The target is an ASCH domain-containing protein.

Target sequence: MKFTAMKILTLIIKQKWFDAILSGEKTVETREVRPTNTKYISYRDNNTGKVYKKDSDVPESAWDSEKGVDTVINHYDAIQFWVGYEKNRPGALVEVKGVELVDVCDEETKEPIVYEHNGNEYTMTEIDYHLGKVIEKMNC

Starting binder sequence: MLGFDRYRERILRELRPDAELLLTLRFYYDDGRFIIVIRIYRFGDDVIVVIEVYERAGGRLRLRLSAIRVFSASSR

Modelled complex:
Amino acid sequence: MKFTAMKILTLIIKQKWFDAILSGEKTVETREVRPTNTKYISYRDNNTGKVYKKDSDVPESAWDSEKGVDTVINHYDAIQFWVGYEKNRPGALVEVKGVELVDVCDEETKEPIVYEHNGNEYTMTEIDYHLGKVIEKMNC
Amino acid sequence: MLGFDRYRERILRELRPDAELLLTLRFYYDDGRFIIVIRIYRFGDDVIVVIEVYERAGGRLRLRLSAIRVFSASSR
Repeated sequence: MKFTAMKILTLIIKQKWFDAILSGEKTVETREVRPTNTKYISYRDNNTGKVYKKDSDVPESAWDSEKGVDTVINHYDAIQFWVGYEKNRPGALVEVKGVELVDVCDEETKEPIVYEHNGNEYTMTEIDYHLGKVIEKMNC
Repeated sequence: MLGFDRYRERILRELRPDAELLLTLRFYYDDGRFIIVIRIYRFGDDVIVVIEVYERAGGRLRLRLSAIRVFSASSR
């Protein structure tokens, strides 16, 4: 058997939602996904298979190609939550059981909301992390 | 060019632009938290069914699932 390092996403959360996670009341953590935020997704050039953290790092030729560029969800085994930024802040390491990207739609038209960034169109997108057990608590 | 993957746009690329919309059905579950929209199209001898599942959460509408099924008159 080999030991494999756990991949951990670090998120800041308000005390109210932190408490709800620990009690089991909150089982899904939802965050907004934007091209400027590199935590949640990466970009794969389908011509080379190379993965880039920022949309601006992907060669223009890949965006223009027939194969194009795909979104790839960054993998995490667990989320390290912290309540605030103080040195002795409360925290918890929580298992990730699943993850989904979800389009946010205009309620009237039912169409996904679309915007532009660096000449590319993006949907308004959220990421849902399905939480499992609390692995470890800090300063609680 | 779309930078994020949109399920609906993938499905619609399979749907011919000249397909005729015949019927739209809407179903509401869990006090309207989930909305299932089924659109039925005709294209030649084919009936094309597009299924979308929306979730209403926190005052927002989120598209959770899109699917397409094609039924041909001669597919039996």

All structures here, and all verdicts on whether a substitution strengthens, weakens or preserves binding, are computed rather than measured.

## Design 1: R62S

Could you tell me whether R62S, in the binder's fourth strand, improves affinity for the target?

Result: No, predicted affinity drops. Neither this design nor the starting binder can be placed reliably on the target, so contacts cannot explain the difference. The starting binder remains the template, the best design so far, on which the next is built.

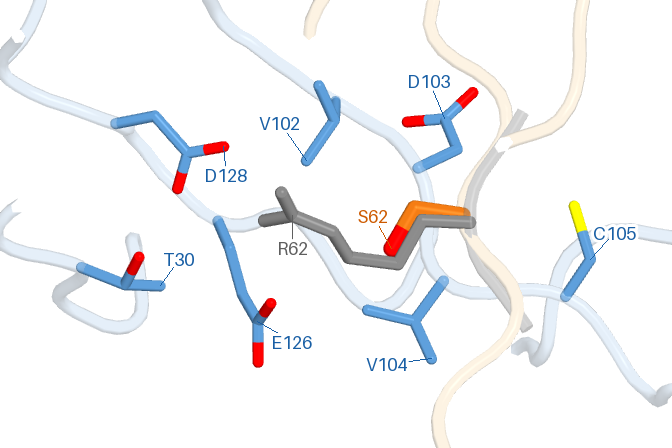
R62S near target V102, E126 and D128, with the old side chain gray, the new one orange and target residues blue. In every panel, a dashed line is a polar contact in that particular model; the text goes by what most predictions agree on, which may be fewer bonds.

## Design 2: Y54W and R62Y

Are Y54W and R62Y, in binder strands 3 and 4, favourable or unfavourable for binding?

Result: Unfavourable, by prediction. With tryptophan and tyrosine at these sites, the binder still has no dependable placement, and neither substitution can be singled out. Both are dropped.

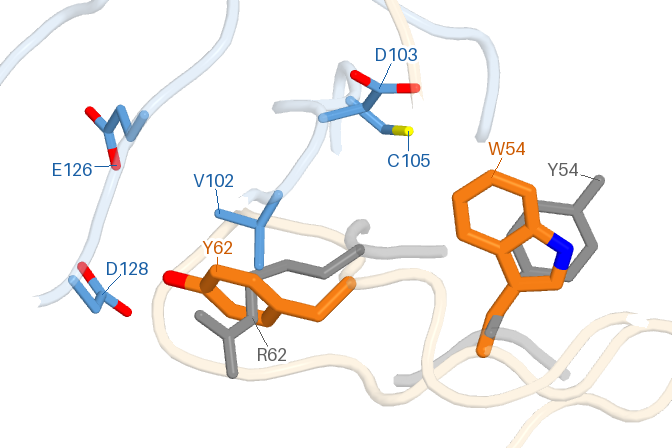
R62Y and Y54W in an overlay, with target V102, C105, E126 and D128.

## Design 3: G3M and R62I

How do G3M and R62I rate: does the pair help, hurt, or stay neutral?

Result: It hurts predicted binding. The binder's N-terminal loop loses a flexible glycine and strand 4 loses a charge, but there are no trustworthy contacts to compare. The template stands.

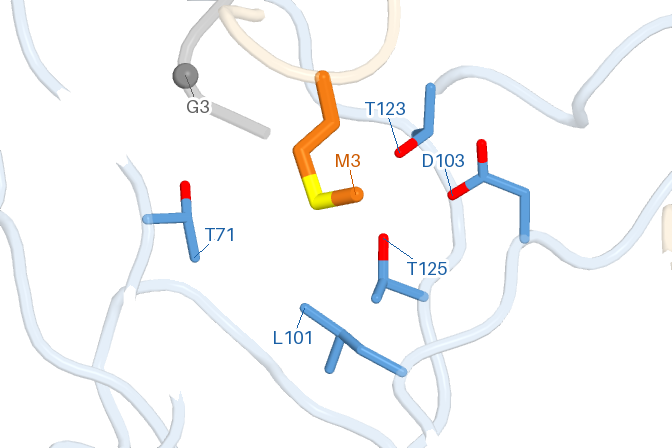
G3M in an overlay, with target T71, L101 and T123.

## Design 4: R6E and R62M

Does the variant with R6E and R62M weaken or strengthen association with the target?

Result: It is predicted to do neither. Reversing a charge in binder helix 1 and removing one from strand 4 leaves the binding geometry uncertain. Neither substitution is kept.

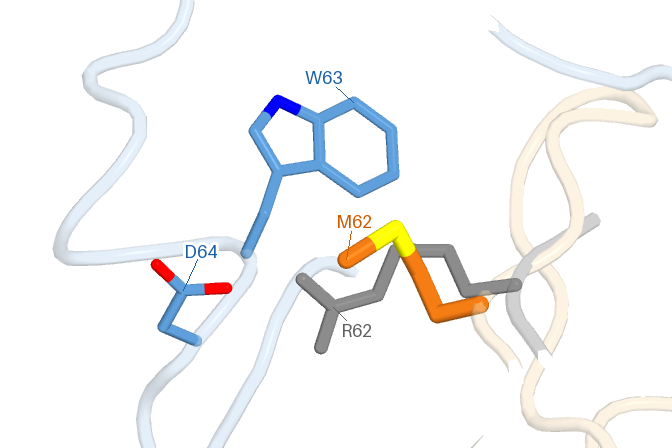
R62M in an overlay, with target W63 and D64.

## Design 5: F4A and R6P

In which direction does affinity move with F4A in the binder's N-terminal loop and R6P in helix 1?

Result: Upward, in the prediction, and the binder now takes a defined position. Its A4 rests against target L101, V102 and D103, with a backbone hydrogen bond to D103, while its P6 only grazes target D70.

Small alanine may fit where phenylalanine cannot, and proline may steady the start of the helix, but their contributions cannot be separated. This design becomes the template.

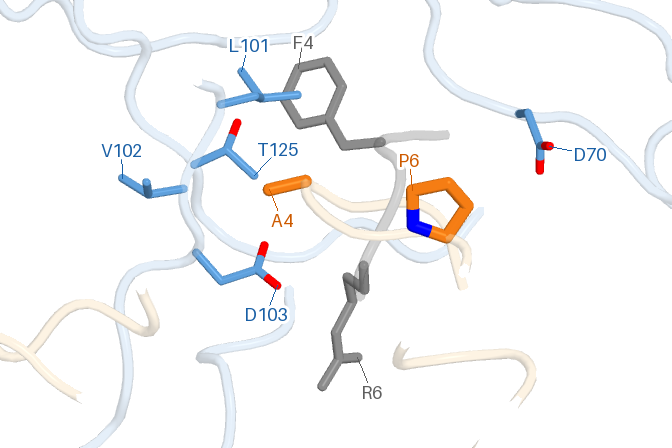
F4A and R6P in an overlay, with target D70, L101, V102 and D103.

## Design 6: L61W

Would you kindly say whether the binder attaches better after L61W, in strand 4?

Result: No, it is predicted to attach far less well. In the template, binder L61 shares a backbone-to-backbone hydrogen bond with target C105 and nestles against C105 and K110. With tryptophan, no reliable arrangement emerges, perhaps because the large ring disturbs this fit. Leucine stays.

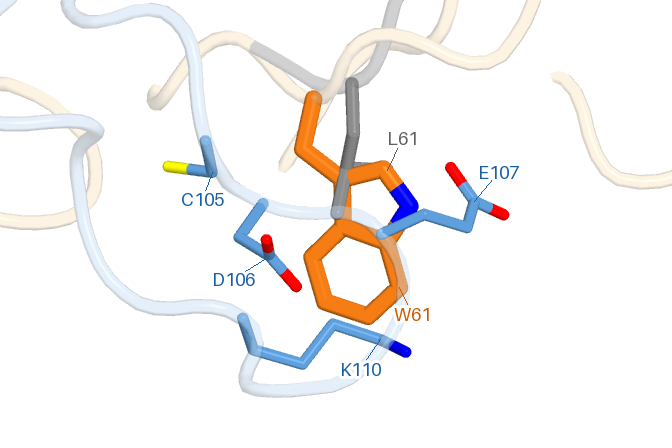
L61W in an overlay, with target C105, E107 and K110.

## Design 7: L2P and L12M

May I ask whether L2P and L12M improve the binder's affinity?

Result: No, computed affinity drops. Binder L2, in the N-terminal loop, sits among target Y43, W63, V69, D70, T71 and Y122, and its backbone hydrogen-bonds to those of target E121 and T123. Binder L12, in helix 1, has no lasting contact.

The variant cannot be placed with confidence. Proline lacks a backbone NH and could disrupt that pairing, although L2P is not tested alone. Both are discarded.

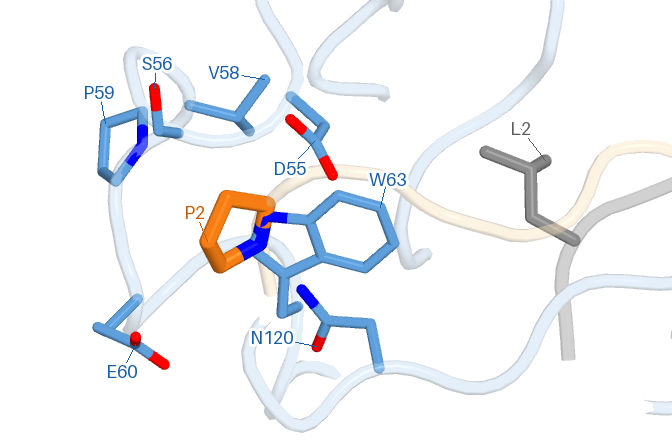
L2P in an overlay, with target V58, P59 and W63.

## Design 8: L2F and L61H

Is the combination of L2F and L61H favourable or unfavourable for binding?

Result: Unfavourable, as modelled. The binder loses both the leucine beside target Y43, W63 and Y122 and the one against target C105 and K110, and its placement becomes uncertain. Flat rings may suit one or both sites poorly. The template is unchanged.

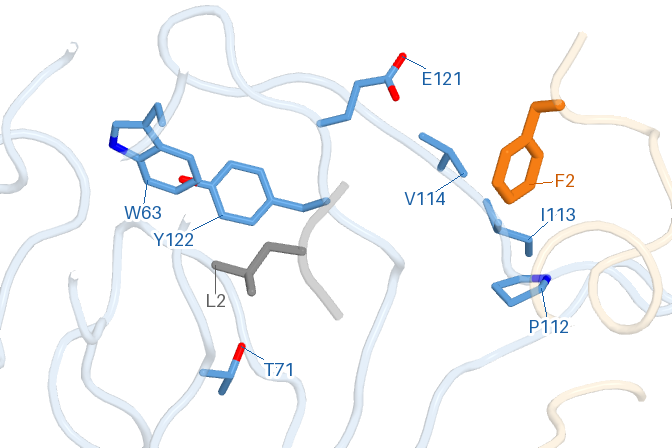
L2F in an overlay, with target W63, T71 and Y122.

## Design 9: L2T and L61I

How would you rate L2T with L61I: helpful, harmful, or neutral?

Result: Harmful to predicted binding. The same two binder leucines give way to side chains that branch next to the backbone, and no clear binding geometry remains. Threonine may underfill the target's aromatic site, or isoleucine may sit awkwardly against target C105. Both leucines are retained.

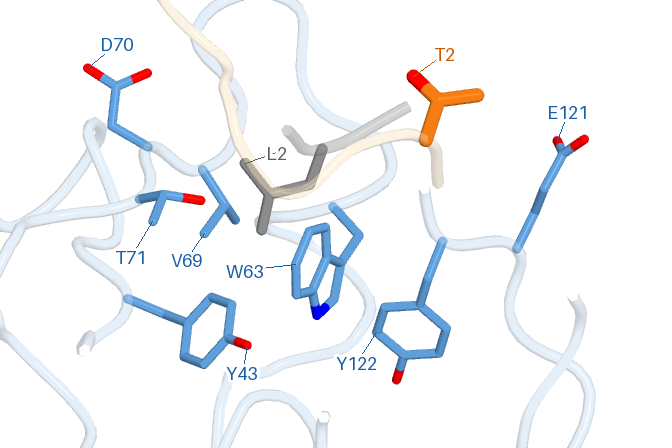
L2T with target Y43, W63, V69 and Y122.

## Design 10: R16K and Y54L

Do R16K and Y54L together weaken or strengthen association with the target?

Result: They strengthen the predicted association greatly. Binder position 16, in helix 1, has no steady contact before or after. Binder Y54 lies against target C105 and K110 and hydrogen-bonds to the K110 backbone, whereas L54 keeps only the packing with K110.

Elsewhere, binder R26 and V37 now also meet target K110, and binder E9 approaches the similarly charged target D103. The smaller leucine may let the sheet settle around the lysine's hydrocarbon stem, though neither substitution is isolated. Both enter the template.

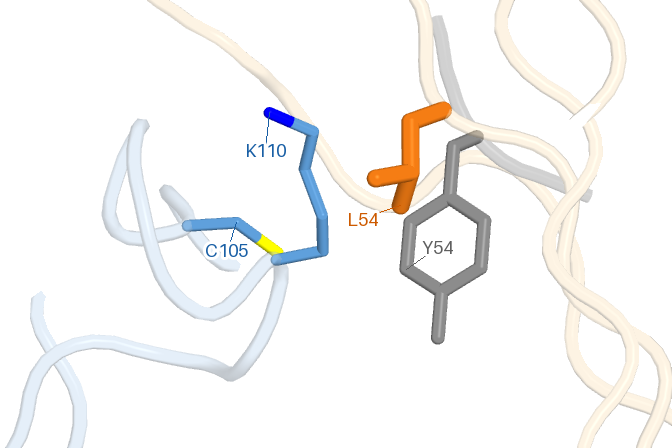
Y54L with target C105 and K110.

## Design 11: R62E

Which way does affinity for the target move with R62E?

Result: Sharply downward, by prediction. In this template, binder R62 lies against target V102 and forms salt bridges with target E126 and D128. Glutamate would face those acids with another negative charge, which plausibly explains why the variant has no dependable placement. Arginine stays.

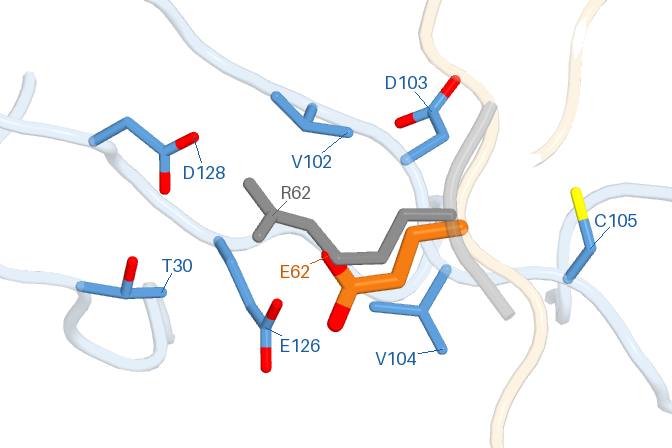
R62E in an overlay, with target V102, E126 and D128.

## Design 12: E9D and A57R

Could you say whether the binder attaches better after E9D in helix 1 and A57R in strand 3?

Result: Yes, it is expected to attach better. Binder D9, like E9, remains near the negative charge of target D103. Binder A57 has no steady contact, whereas R57 hydrogen-bonds to target T30 and the backbone of target V28, despite lying near the target's positive K26.

Arginine's reach may help, and the shorter acid may ease repulsion, but the gain belongs to the pair. Both are carried forward.

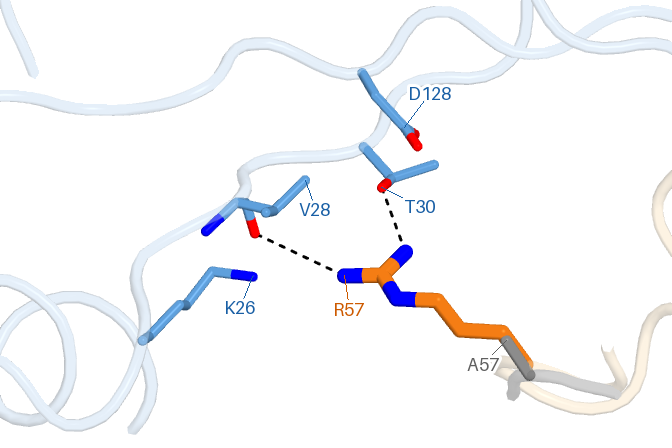
A57R with target K26, V28 and T30.

## Design 13: F34Y

Would you tell me whether F34Y, in binder strand 2, improves affinity?

Result: No, predicted affinity is about steady. Neither ring makes a lasting contact with the target, so the added hydroxyl presumably has no partner there. The template keeps phenylalanine.

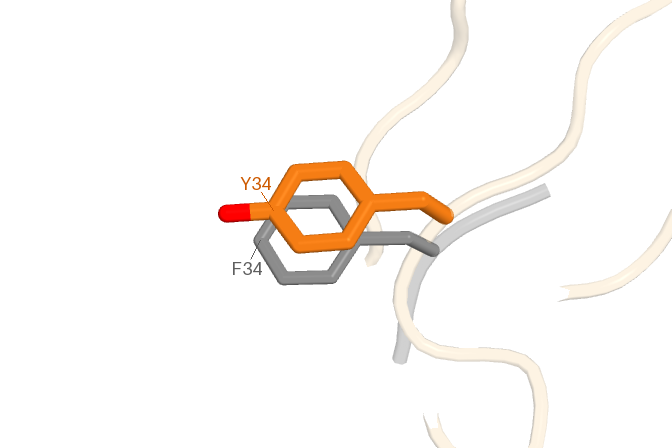
F34Y, with no target residue near enough to be drawn.

## Design 14: A4R and R56Y

Are A4R and R56Y favourable or unfavourable for binding?

Result: Strongly unfavourable, in the prediction. Binder A4 fits against target L101, V102 and D103, and binder R56, in strand 3, forms a salt bridge with target E107. The variant has no reliable position. Crowding at the first site, loss of charge at the second, or both could be responsible. Neither is adopted.

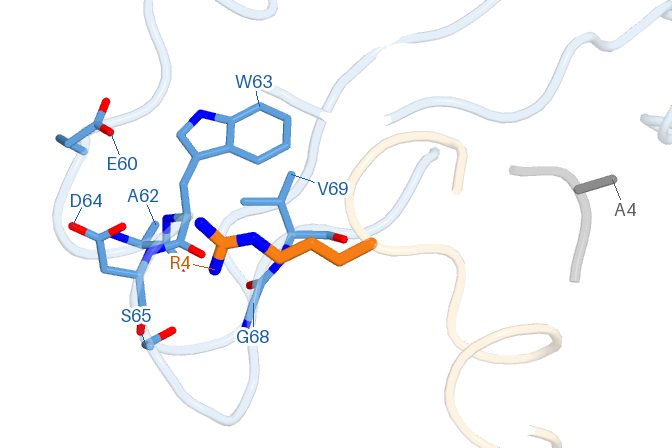
A4R in an overlay, with target W63, D64 and V69.

## Design 15: R8M and L63K

Does R8M with L63K help, hurt, or make no difference?

Result: It hurts modelled binding badly. Binder R8, in helix 1, makes a salt bridge with target E111 and touches target P112. Binder L63, in strand 4, pairs its backbone with that of target D103.

The variant's placement is uncertain. Methionine cannot keep the salt bridge, while lysine could in principle keep the backbone bond, but the effects are not separated. The template stands.

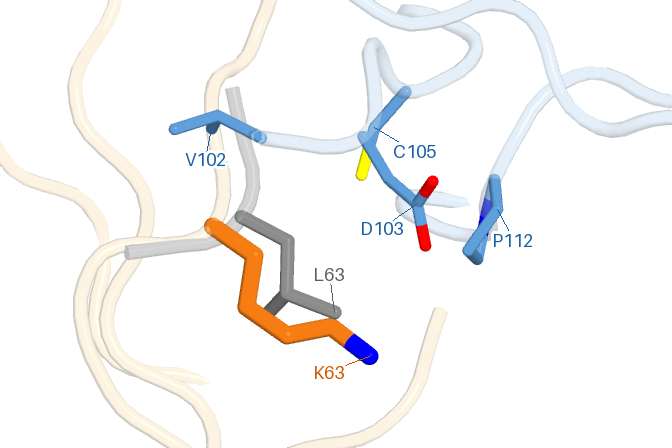
L63K in an overlay, with target V102, D103 and P112.

## Design 16: L61V

Does the L61V variant weaken or strengthen association with the target?

Result: It weakens the computed association greatly. The contacts of binder L61 with target C105 and K110 give way to an unresolved arrangement. Since smaller valine and larger tryptophan each fare much worse on their own, the site appears to favour leucine's size and shape. L61 is retained.

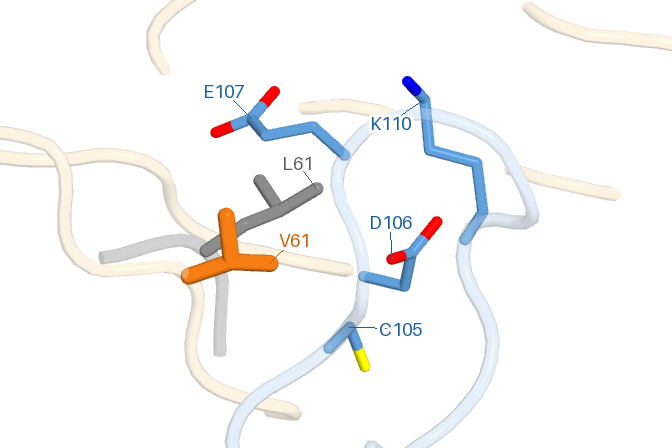
L61V in an overlay, with target C105, E107 and K110.

## Design 17: D5N

Where does affinity move with D5N, in the binder's N-terminal loop?

Result: Upward, as predicted. Binder D5 only brushes target D103, whereas N5 hydrogen-bonds to it. Asparagine is similar in size but replaces a negative charge with a hydrogen-bond donor, probably a better match for the target's acid. D5N joins the template.

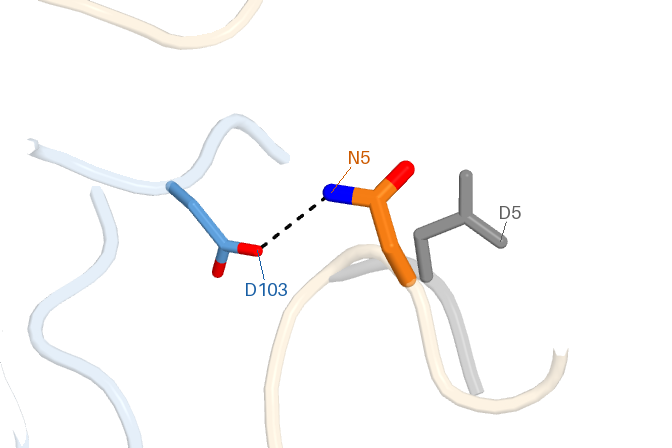
D5N with target D103.

## Design 18: P6D and R56M

Would you be kind enough to say whether the binder attaches better after P6D and R56M?

Result: No, it is expected to attach much less well, and its position becomes uncertain. Binder P6 lightly touches target D70, where aspartate could bring repulsion. Methionine cannot replace the salt bridge from binder R56 to target E107. Both designs that remove R56 fare much worse, but each carries a second substitution. The template is unchanged.

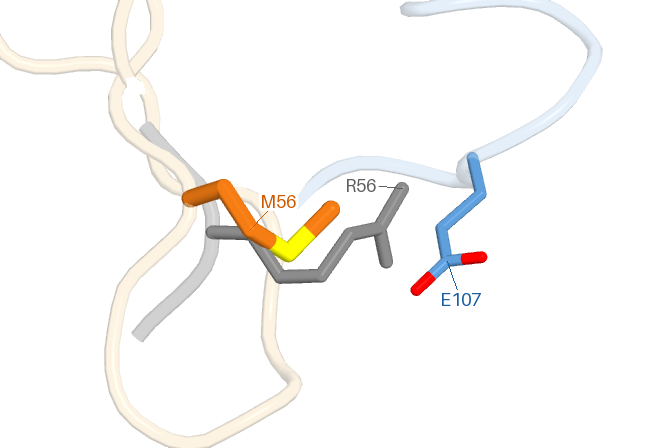
R56M with target E107.

## Design 19: M1W and G3Y

Could you tell me whether M1W and G3Y improve the binder's affinity?

Result: No, predicted affinity drops steeply. Binder M1 rests on target V114, E121 and T123, and binder G3 makes a backbone hydrogen bond to target T71. Neither aromatic replacement holds a steady contact, and binder L2, between them, loses its packing with target V69, D70 and T71. The added bulk may keep the loop from seating fully. Neither substitution is kept.

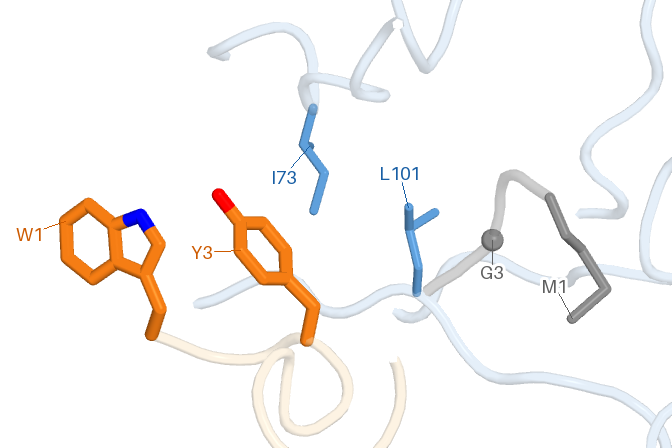
G3Y and M1W in an overlay, with target I73 and L101.

## The best design

Design 17 is the best overall, with far better predicted binding than the start. It carries F4A, D5N, R6P, E9D, R16K, Y54L and A57R. In its model, binder K16 forms a salt bridge with target E111, binder L54 touches both target C105 and K110, and binder R57 rests against target V28.

Final binder sequence: MLGANPYRDRILRELKPDAELLLTLRFYYDDGRFIIVIRIYRFGDDVIVVIEVLERRGGRLRLRLSAIRVFSASSR

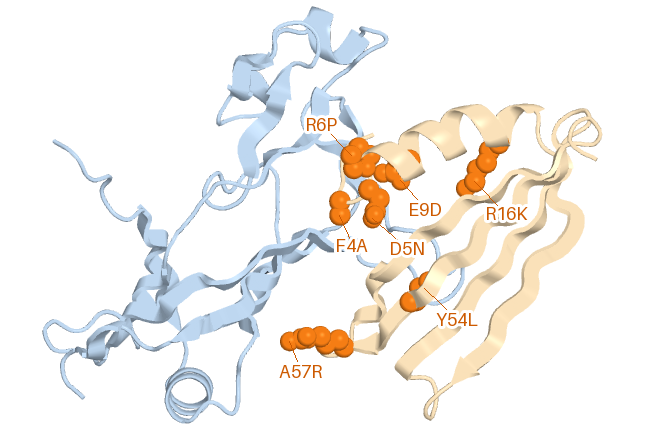
The whole final complex, with the target pale blue, the binder pale orange and side chains that differ from the start as orange spheres.

## What does this target want from a binder?

The predictions favour a closely fitting N-terminal loop. Binder L2 occupies the site lined by target Y43, W63 and Y122, flanked by the binder's flexible M1 and small G3 and A4. At binder position 5, a neutral hydrogen-bond donor suits target D103 better than an acid.

They also favour backbone pairing of binder L61 and L63 with target C105 and D103, respectively. Leucine is the preferred side chain among those tried at 61, and it joins binder I35, V37 and L54 in an aliphatic patch against target K110.

Around these contacts, binder arginines meet target acids: R62 with E126 and D128, R56 with E107, and R8 with E111. The evidence is most direct for R62, the only one of the three changed alone.

The predictions argue against an acid at binder position 62 and against tryptophan or valine at 61. Less certainly, because the substitutions come in pairs, they disfavour replacing binder L2, adding bulk at positions 1, 3 and 4, and removing the positive charges at 8 and 56.